The starting design is a 118-residue nanobody modelled against 7,8-dihydroneopterin aldolase from Flavobacteriaceae. All structures and outcomes here are computed predictions, and real binding may differ.

Starting design: EVQLVESGGGVVQPGGSLRLSCAASGFSIRFYVMAWYRQAAGIERELIASIRRRGITGYVDSVKGRFTISRDNSENTMYLQMNSLRAEDTGLYYCARINTSTYAPDYWGQGTLVTVSS

Target: MGKIILKNVRCYSFHGCLKEESIVGSDYLVNLKVWGDLKKSASSDELADTIDYVLLNHIIKTEMSKPSKLLETVAQRINEKIFQKEPRVTKSVVTITKVCPPINGDVEGVSVKLKKKRDSKF

Folding the sequences together gives this model.
């Protein structure tokens, strides 16, 4: 069982509950960890046998481009699309960070983290 | 001293166009979030368009597709191109510099009047 990590995917997006957020926008960082069996691709050296991180990045960019009031709504969409598009993924953890949020404080970021498993019998 | 001076307001018929300018002094607009607000009679000022570093823009739904915010960093000037004007666009138009810690303006211009009437 292996893991693919996309670290600090930079997005500019218009999420949030403040009406000004939907007009001004914010910088976001998306962190993604996906789990799956990488043994076949490690042996074959074939792109078709691996979890495609280009696809993962595209999913992140696409879902972050669709404004939502709540960050967990976007995080849920990202996890759902990953499972839909990449059957080899058995677990996905997405963290969305709004950088320098407009909360009238000296706060570097606010993060929402959601986890999804393909089989939740454990 | 930070100053913002709007110009380009006037009277125009429905369907017409105007271009507003906001000349900035005392700071470089390229490093800040700049915005246009509009105030109709009896209503609070409404944020209608913003432009931030690297040219990322945003608009309120009522003006999207009709208004275009832009800036010329070499002239330290921000613009609002207003097309397909409607009667409800009548009001005072203010340029502002946004404090991104609060998403509230820390400086305003004096305003320029736009009247859309037959």
């Amino acid at each position: 069982m292996g893991k693919i990590i996309l670290k600090n995917v930079r997005c500019y997006s218009f999420h949030g509950c403040l009406k000004e957020e939907s007009i001004v926008g914010s910088d976001y960082l998306v962190n993604l960890k996906v789990w799956g069996d990488l043994k076949k691709s490690a042996s074959s050296d074939e792109l078709a046998d691996t979890i495609d991180y280009v696809l993962l990045n595209h999913i992140i960019k696409t879902e972050m481009s669709k404004p939502s009031k709540l960050l967990e709504t976007v995080a849920q969409r990202i996890n759902e699309k990953i499972f839909q598009k990449e059957p080899r993924v058995t677990k996905s953890v997405v963290t969305i960070t709004k950088v320098c949020p407009p909360i009238n404080g000296d706060v570097e970021g606010v993060s929402v983290k959601l986890k999804k498993k393909r089989d939740s019998k454990f | 001293e930070v100053q913002l001076v709007e110009s380009g307001g006037g009277v125009v018929q429905p369907g017409g166009s105007l271009r507003l300018s906001c000349a900035a002094s005392g700071f470089s607009i390229r490093f800040y979030v700049m915005a246009w607000y509009r105030q109709a009679a009896g209503i609070e000022r409404e944020l209608i368009a913003s432009i931030r570093r690297r040219g990322i823009t945003g608009y309120v739904d009522s003006v999207k597709g009709r208004f275009t915010i832009s800036r010329d960093n070499s002239e330290n000037t921000m613009y609002l191109q207003m097309n397909s004007l409607r009667a409800e666009d009548t009001g005072l138009y203010y340029c502002a510099r946004i404090n991104t810690s609060t998403y509230a303006p820390d400086y305003w211009g004096q305003g320029t009047l736009v009247t859309v009437s037959s």

Each chain is numbered sequentially, without an antibody numbering scheme. The nanobody sits against a target helix, with framework L47 touching target E20 and I23, and framework V60 touching I23. In CDR2, S50 hydrogen-bonds to the backbone of target I23, R52 and I56 meet target Y12, and R52 forms a salt bridge with target D27. In CDR3, Y103 spans the helix and neighboring residues, while S101 and T102 engage target N104.

## Design 1: G55→S

Binder G55, in CDR2, makes no stable target contact. With serine there, the design is predicted to bind more tightly and becomes the baseline. S55 makes no lasting contact either, but binder R53 gains a salt bridge with target D27. Replacing flexible glycine may help shape the loop.

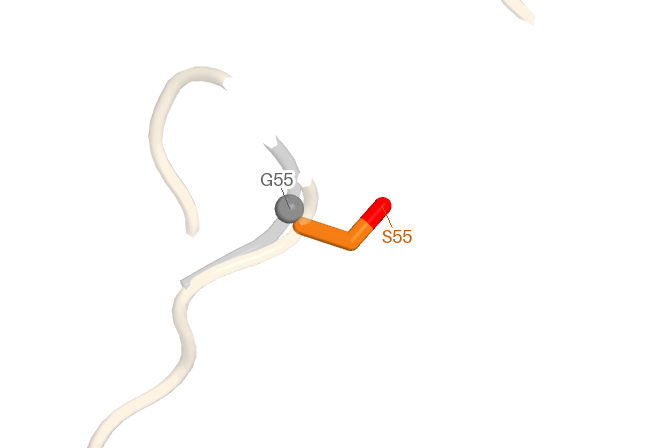
G55→S, with the old side chain in gray and the new in orange; target residues, blue in other close-ups, are too distant to appear. Only one of the repeated predictions is pictured each time, with dashes for its possible hydrogen bonds; the text counts only contacts that most of the models share.

## Design 2: F31→N and P105→A

Neither F31 in CDR1 nor P105 in CDR3 consistently touches the target. The calculation favors the pair, and both changes are carried forward. The new residues also stay off the interface, so contacts do not explain the gain.

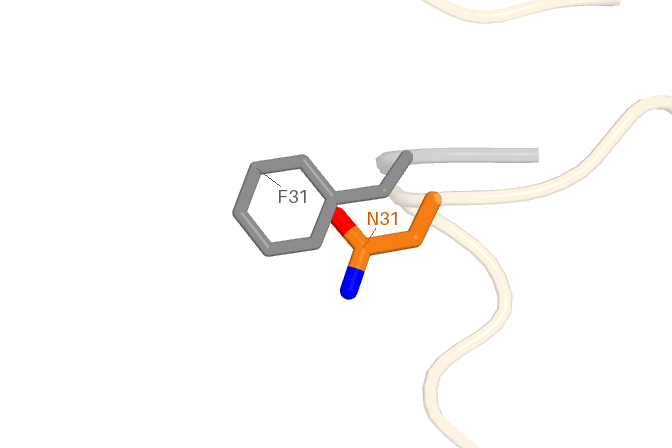
F31→N, with no target residue near enough to show.

## Design 3: R52→F

In the baseline, binder R52 lies against target Y12 and hydrogen-bonds to both Y12 and the G25 backbone. The modelled interaction gets weaker with phenylalanine. The ring still meets Y12 but cannot form those bonds, and binder S101 and T102 lose hold of target N104. Packing alone seems insufficient here.

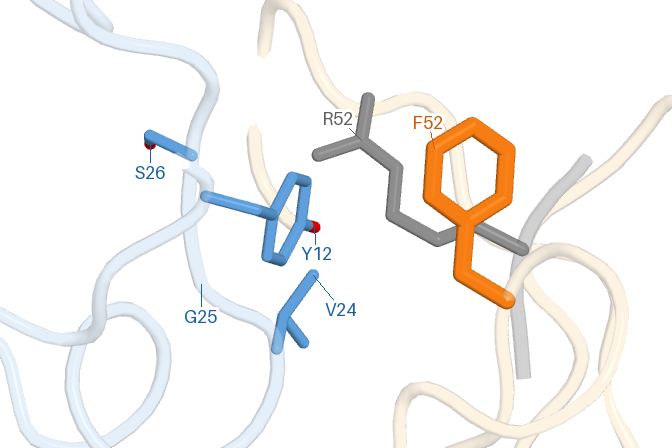
R52→F beside target Y12, V24, G25 and S26.

## Design 4: Y32→A and R53→A

Y32 in CDR1 has no stable target contact, and by this stage neither does R53 in CDR2. The double change outperforms the baseline in silico and takes its place. Neither alanine engages the target, and binder R52 loses its bond to the target G25 backbone. The contacts offer no clear reason for the gain, which could come from either change or both.

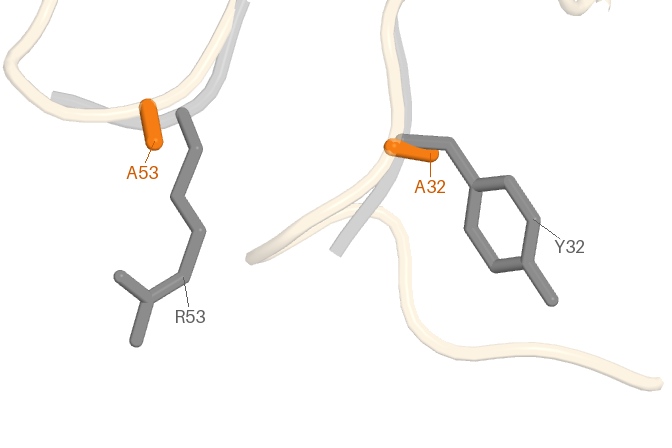
Y32→A and R53→A, with no target residue in range.

## Design 5: S50→T and I56→V

Binder S50 bonds to the target I23 backbone and rests against V24, while binder I56 touches target Y12. This design is predicted to bind much more weakly. Those contacts all survive, and T50 adds packing against I23. Threonine's extra methyl may crowd the helix, or the shorter valine may cover Y12 less well.

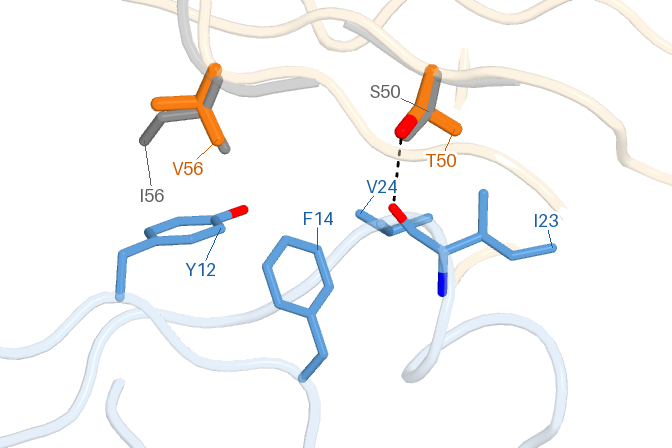
S50→T and I56→V with target Y12, F14, I23 and V24.

## Design 6: R54→N and T100→F

R54 in CDR2 now supplies the salt bridge to target D27, and T100 in CDR3 grazes target C100 and P102. The calculation strongly disfavors the pair. N54 loses contact, binder R52 takes over D27, and F100 meets target V24. Binder S101 and T102 disengage from target N104, suggesting that the bulky ring shifts CDR3, though losing R54 may also matter.

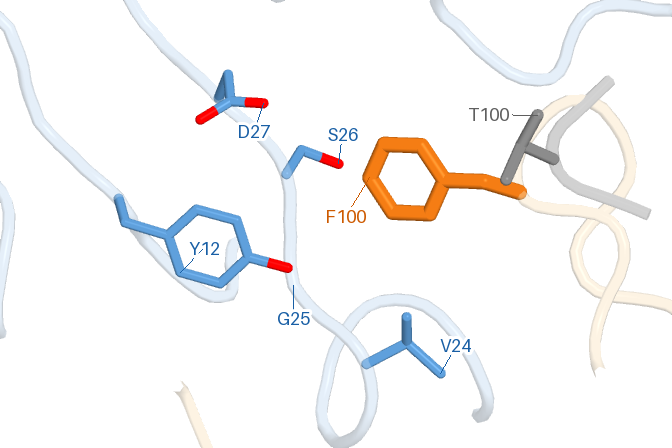
T100→F near target Y12, V24, G25, S26 and D27.

## Design 7: V33→Y and R54→S

V33 in CDR1 only brushes target V24, while binder R54 pairs with target D27. The modelled interaction becomes much weaker. Y33 presses against V24, S54 has no lasting contact, and binder R52 again picks up D27. Both designs lacking R54 fare badly, hinting that R52 is an inadequate substitute, but each also adds an aromatic ring that could be responsible.

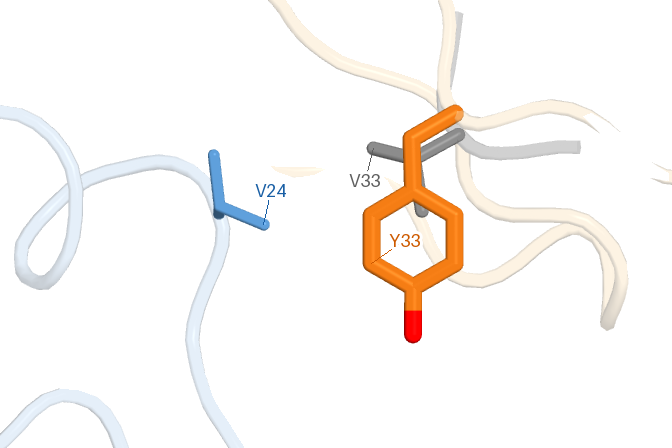
V33→Y next to target V24.

## Design 8: I56→F

Binder I56 provides a nonpolar surface for target Y12. Phenylalanine here underperforms in silico. It keeps that contact, and binder R52 regains its bond to the target G25 backbone, so no lost contact explains the result. The larger, rigid ring may fit less comfortably.

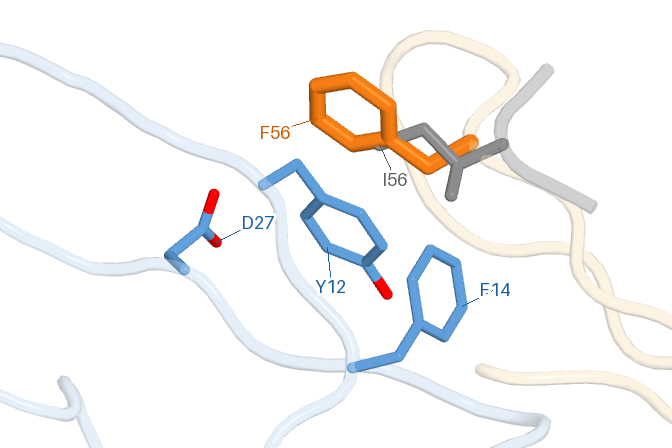
I56→F among target Y12, F14 and D27.

## Design 9: S50→F

The small binder S50 sits against target I23 and V24. Its replacement is heavily disfavored by the calculation, and the nanobody cannot be placed reliably. Phenylalanine lacks the hydroxyl for the backbone hydrogen bond and is probably too large for the space.

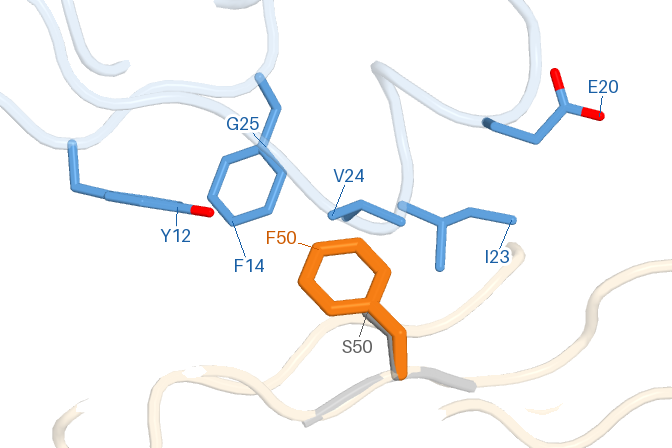
S50→F laid onto the baseline pose, with target Y12, F14, E20, I23, V24 and G25.

## Design 10: T57→R and T102→I

T57 in CDR2 lightly touches target F14, and T102 in CDR3 rests on target N104. Predicted binding is far weaker. R57 finds no stable partner, I102 still meets N104, and binder S50 loses its bond to the target I23 backbone. That loss may contribute, though it cannot be assigned to either change.

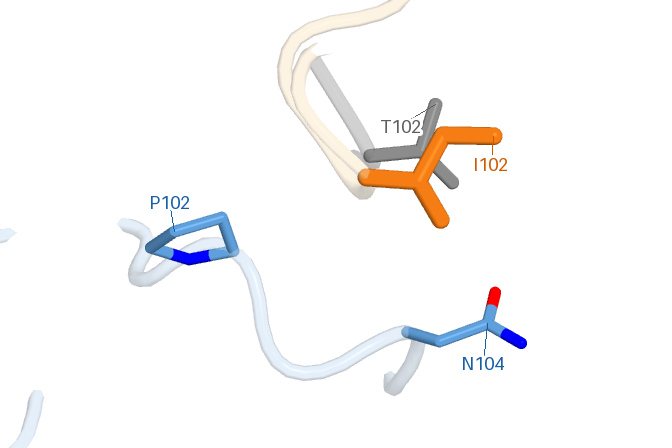
T102→I beside target P102 and N104.

## Design 11: V33→I and I56→F

Binder V33 just reaches target V24, and binder I56 lies against target Y12. The calculation rates this design about level with the baseline, which is retained. I33 packs more fully against V24, F56 keeps Y12, and binder R52 bonds to the target G25 backbone. Since I56→F alone is disfavored, the extra nonpolar contact from I33 may offset its cost.

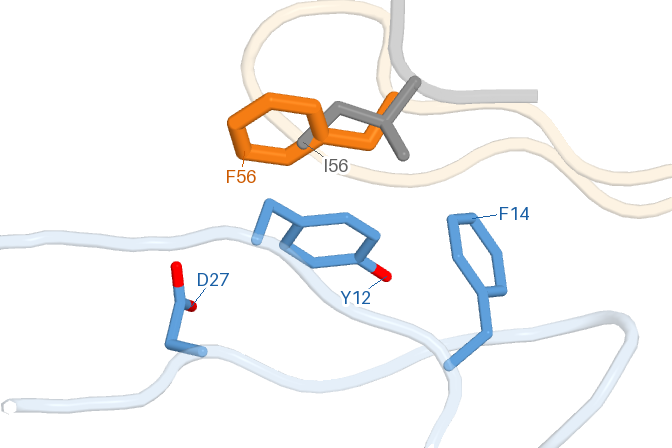
I56→F with target Y12, F14 and D27.

## Design 12: Y103→H

Binder Y103 contacts target E20, E21, V24 and P102, and hydrogen-bonds to S26 and the G25 backbone. Histidine underperforms by a wide margin in silico, leaving the binding arrangement uncertain. Its smaller ring probably cannot reproduce tyrosine's combination of broad packing and a far-reaching hydroxyl.

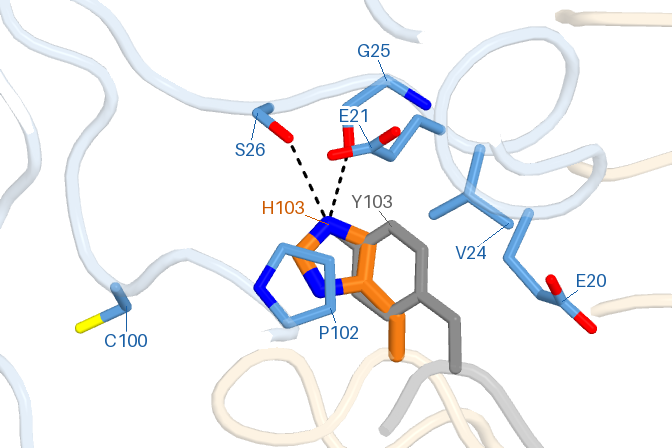
Y103→H amid target E20, E21, V24, G25, S26, C100 and P102.

## Design 13: S50→G

Binder S50 offers a hydrogen bond to target I23 and packing to V24. With glycine, the nanobody is predicted to bind far more weakly. G50 only skims these residues and the bond is gone, although binder V33 now packs against V24. Smallness alone is apparently insufficient, which suggests that the hydroxyl matters.

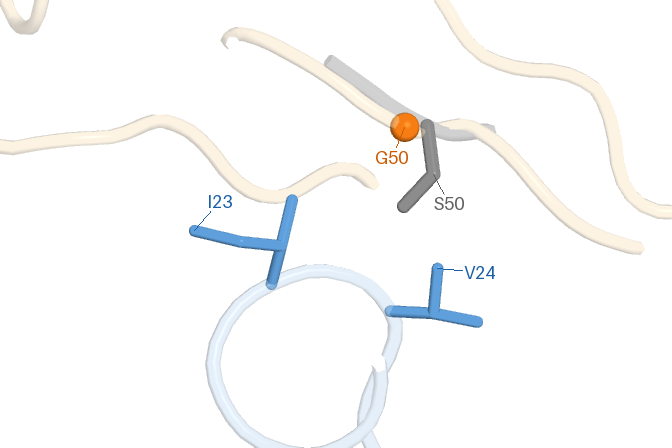
S50→G opposite target I23 and V24.

## Design 14: I56→L

Binder I56, which touches target Y12, becomes its isomer leucine. The modelled interaction is essentially unchanged, and the baseline stays. L56 keeps the contact, and binder R52 adds a bond to the target G25 backbone. An aliphatic side chain of this size seems to serve with either branching pattern.

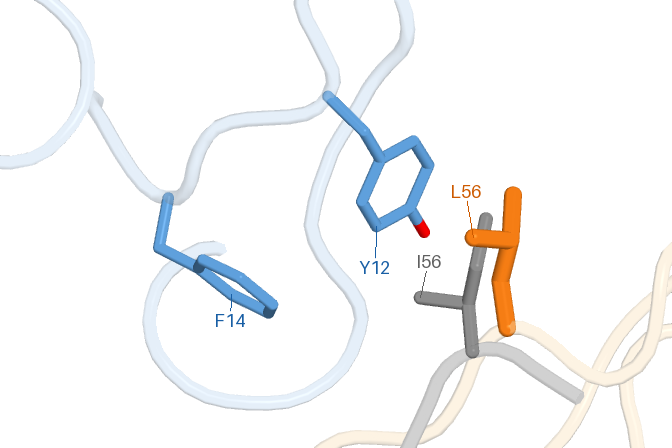
I56→L near target Y12 and F14.

## Design 15: Y59→H

Y59 in CDR2 makes only glancing contact with target I23. Histidine performs about equally in silico and is not carried forward. Its contact is just as marginal, suggesting that the interface depends little on which ring is present.

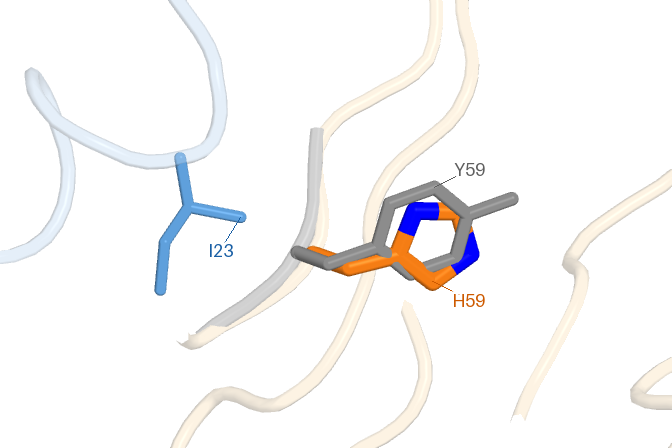
Y59→H beside target I23.

## Design 16: V33→D and G58→M

Binder V33 grazes target V24, and G58 in CDR2 grazes target I23. The calculation strongly disfavors this design and yields no dependable pose. A charge beside nonpolar V24 could be costly, as could a long side chain where glycine had none.

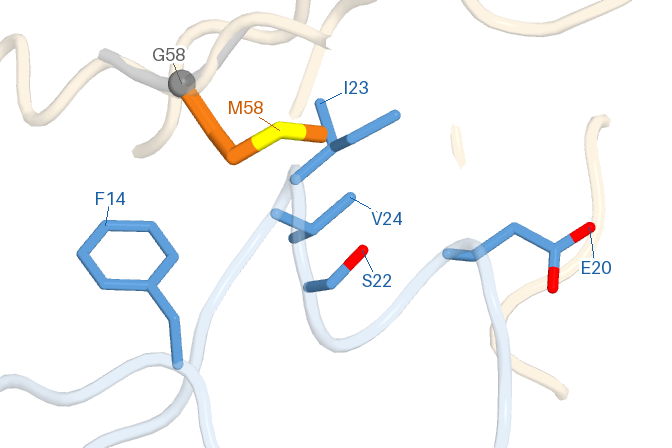
G58→M laid onto the baseline pose, with target F14, E20, S22, I23 and V24.

## What the predictions favor

Design 4 is the best overall, carrying F31→N, Y32→A, R53→A, G55→S and P105→A. It far outperforms the starting design in silico, with moderate confidence in its predicted interface.

Final design: EVQLVESGGGVVQPGGSLRLSCAASGFSIRNAVMAWYRQAAGIERELIASIRARSITGYVDSVKGRFTISRDNSENTMYLQMNSLRAEDTGLYYCARINTSTYAADYWGQGTLVTVSS

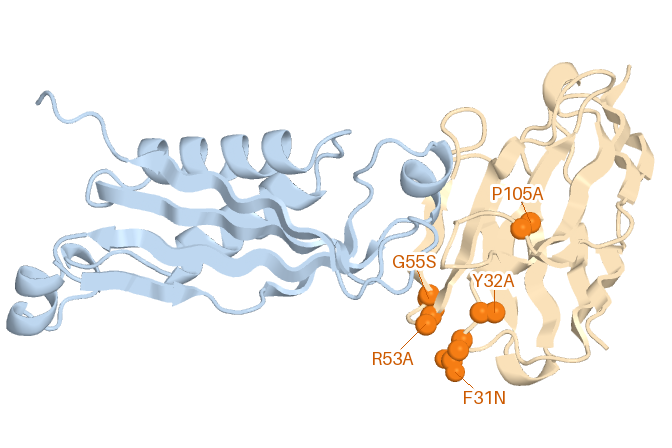
The final complex, with the target in pale blue, the binder in pale orange and side chains that differ from the start as orange spheres.

None of the retained changes makes a stable target contact, so their benefit may come through loop shape. In the final model, binder R54 pairs with target D27, and the backbone of binder S101 bonds to those of target I103 and N104.

Against the target helix, the predictions favor a small hydrogen-bonding serine at binder position 50 and a tyrosine at 103, alongside nonpolar L47 and V60, which are not varied. Target Y12 is best served by hydrogen-bonding arginine at binder position 52 and isoleucine or leucine at 56. They also appear to favor keeping binder R54 beside target D27 and CDR3 against target N104, though no design isolates either contact. They disfavor enlarging or removing the side chain at binder position 50, histidine at 103, and phenylalanine on its own at 52 or 56. With less certainty, because these changes come in pairs, they also argue against tyrosine or aspartate at 33 and bulky residues at 57, 58 or 100.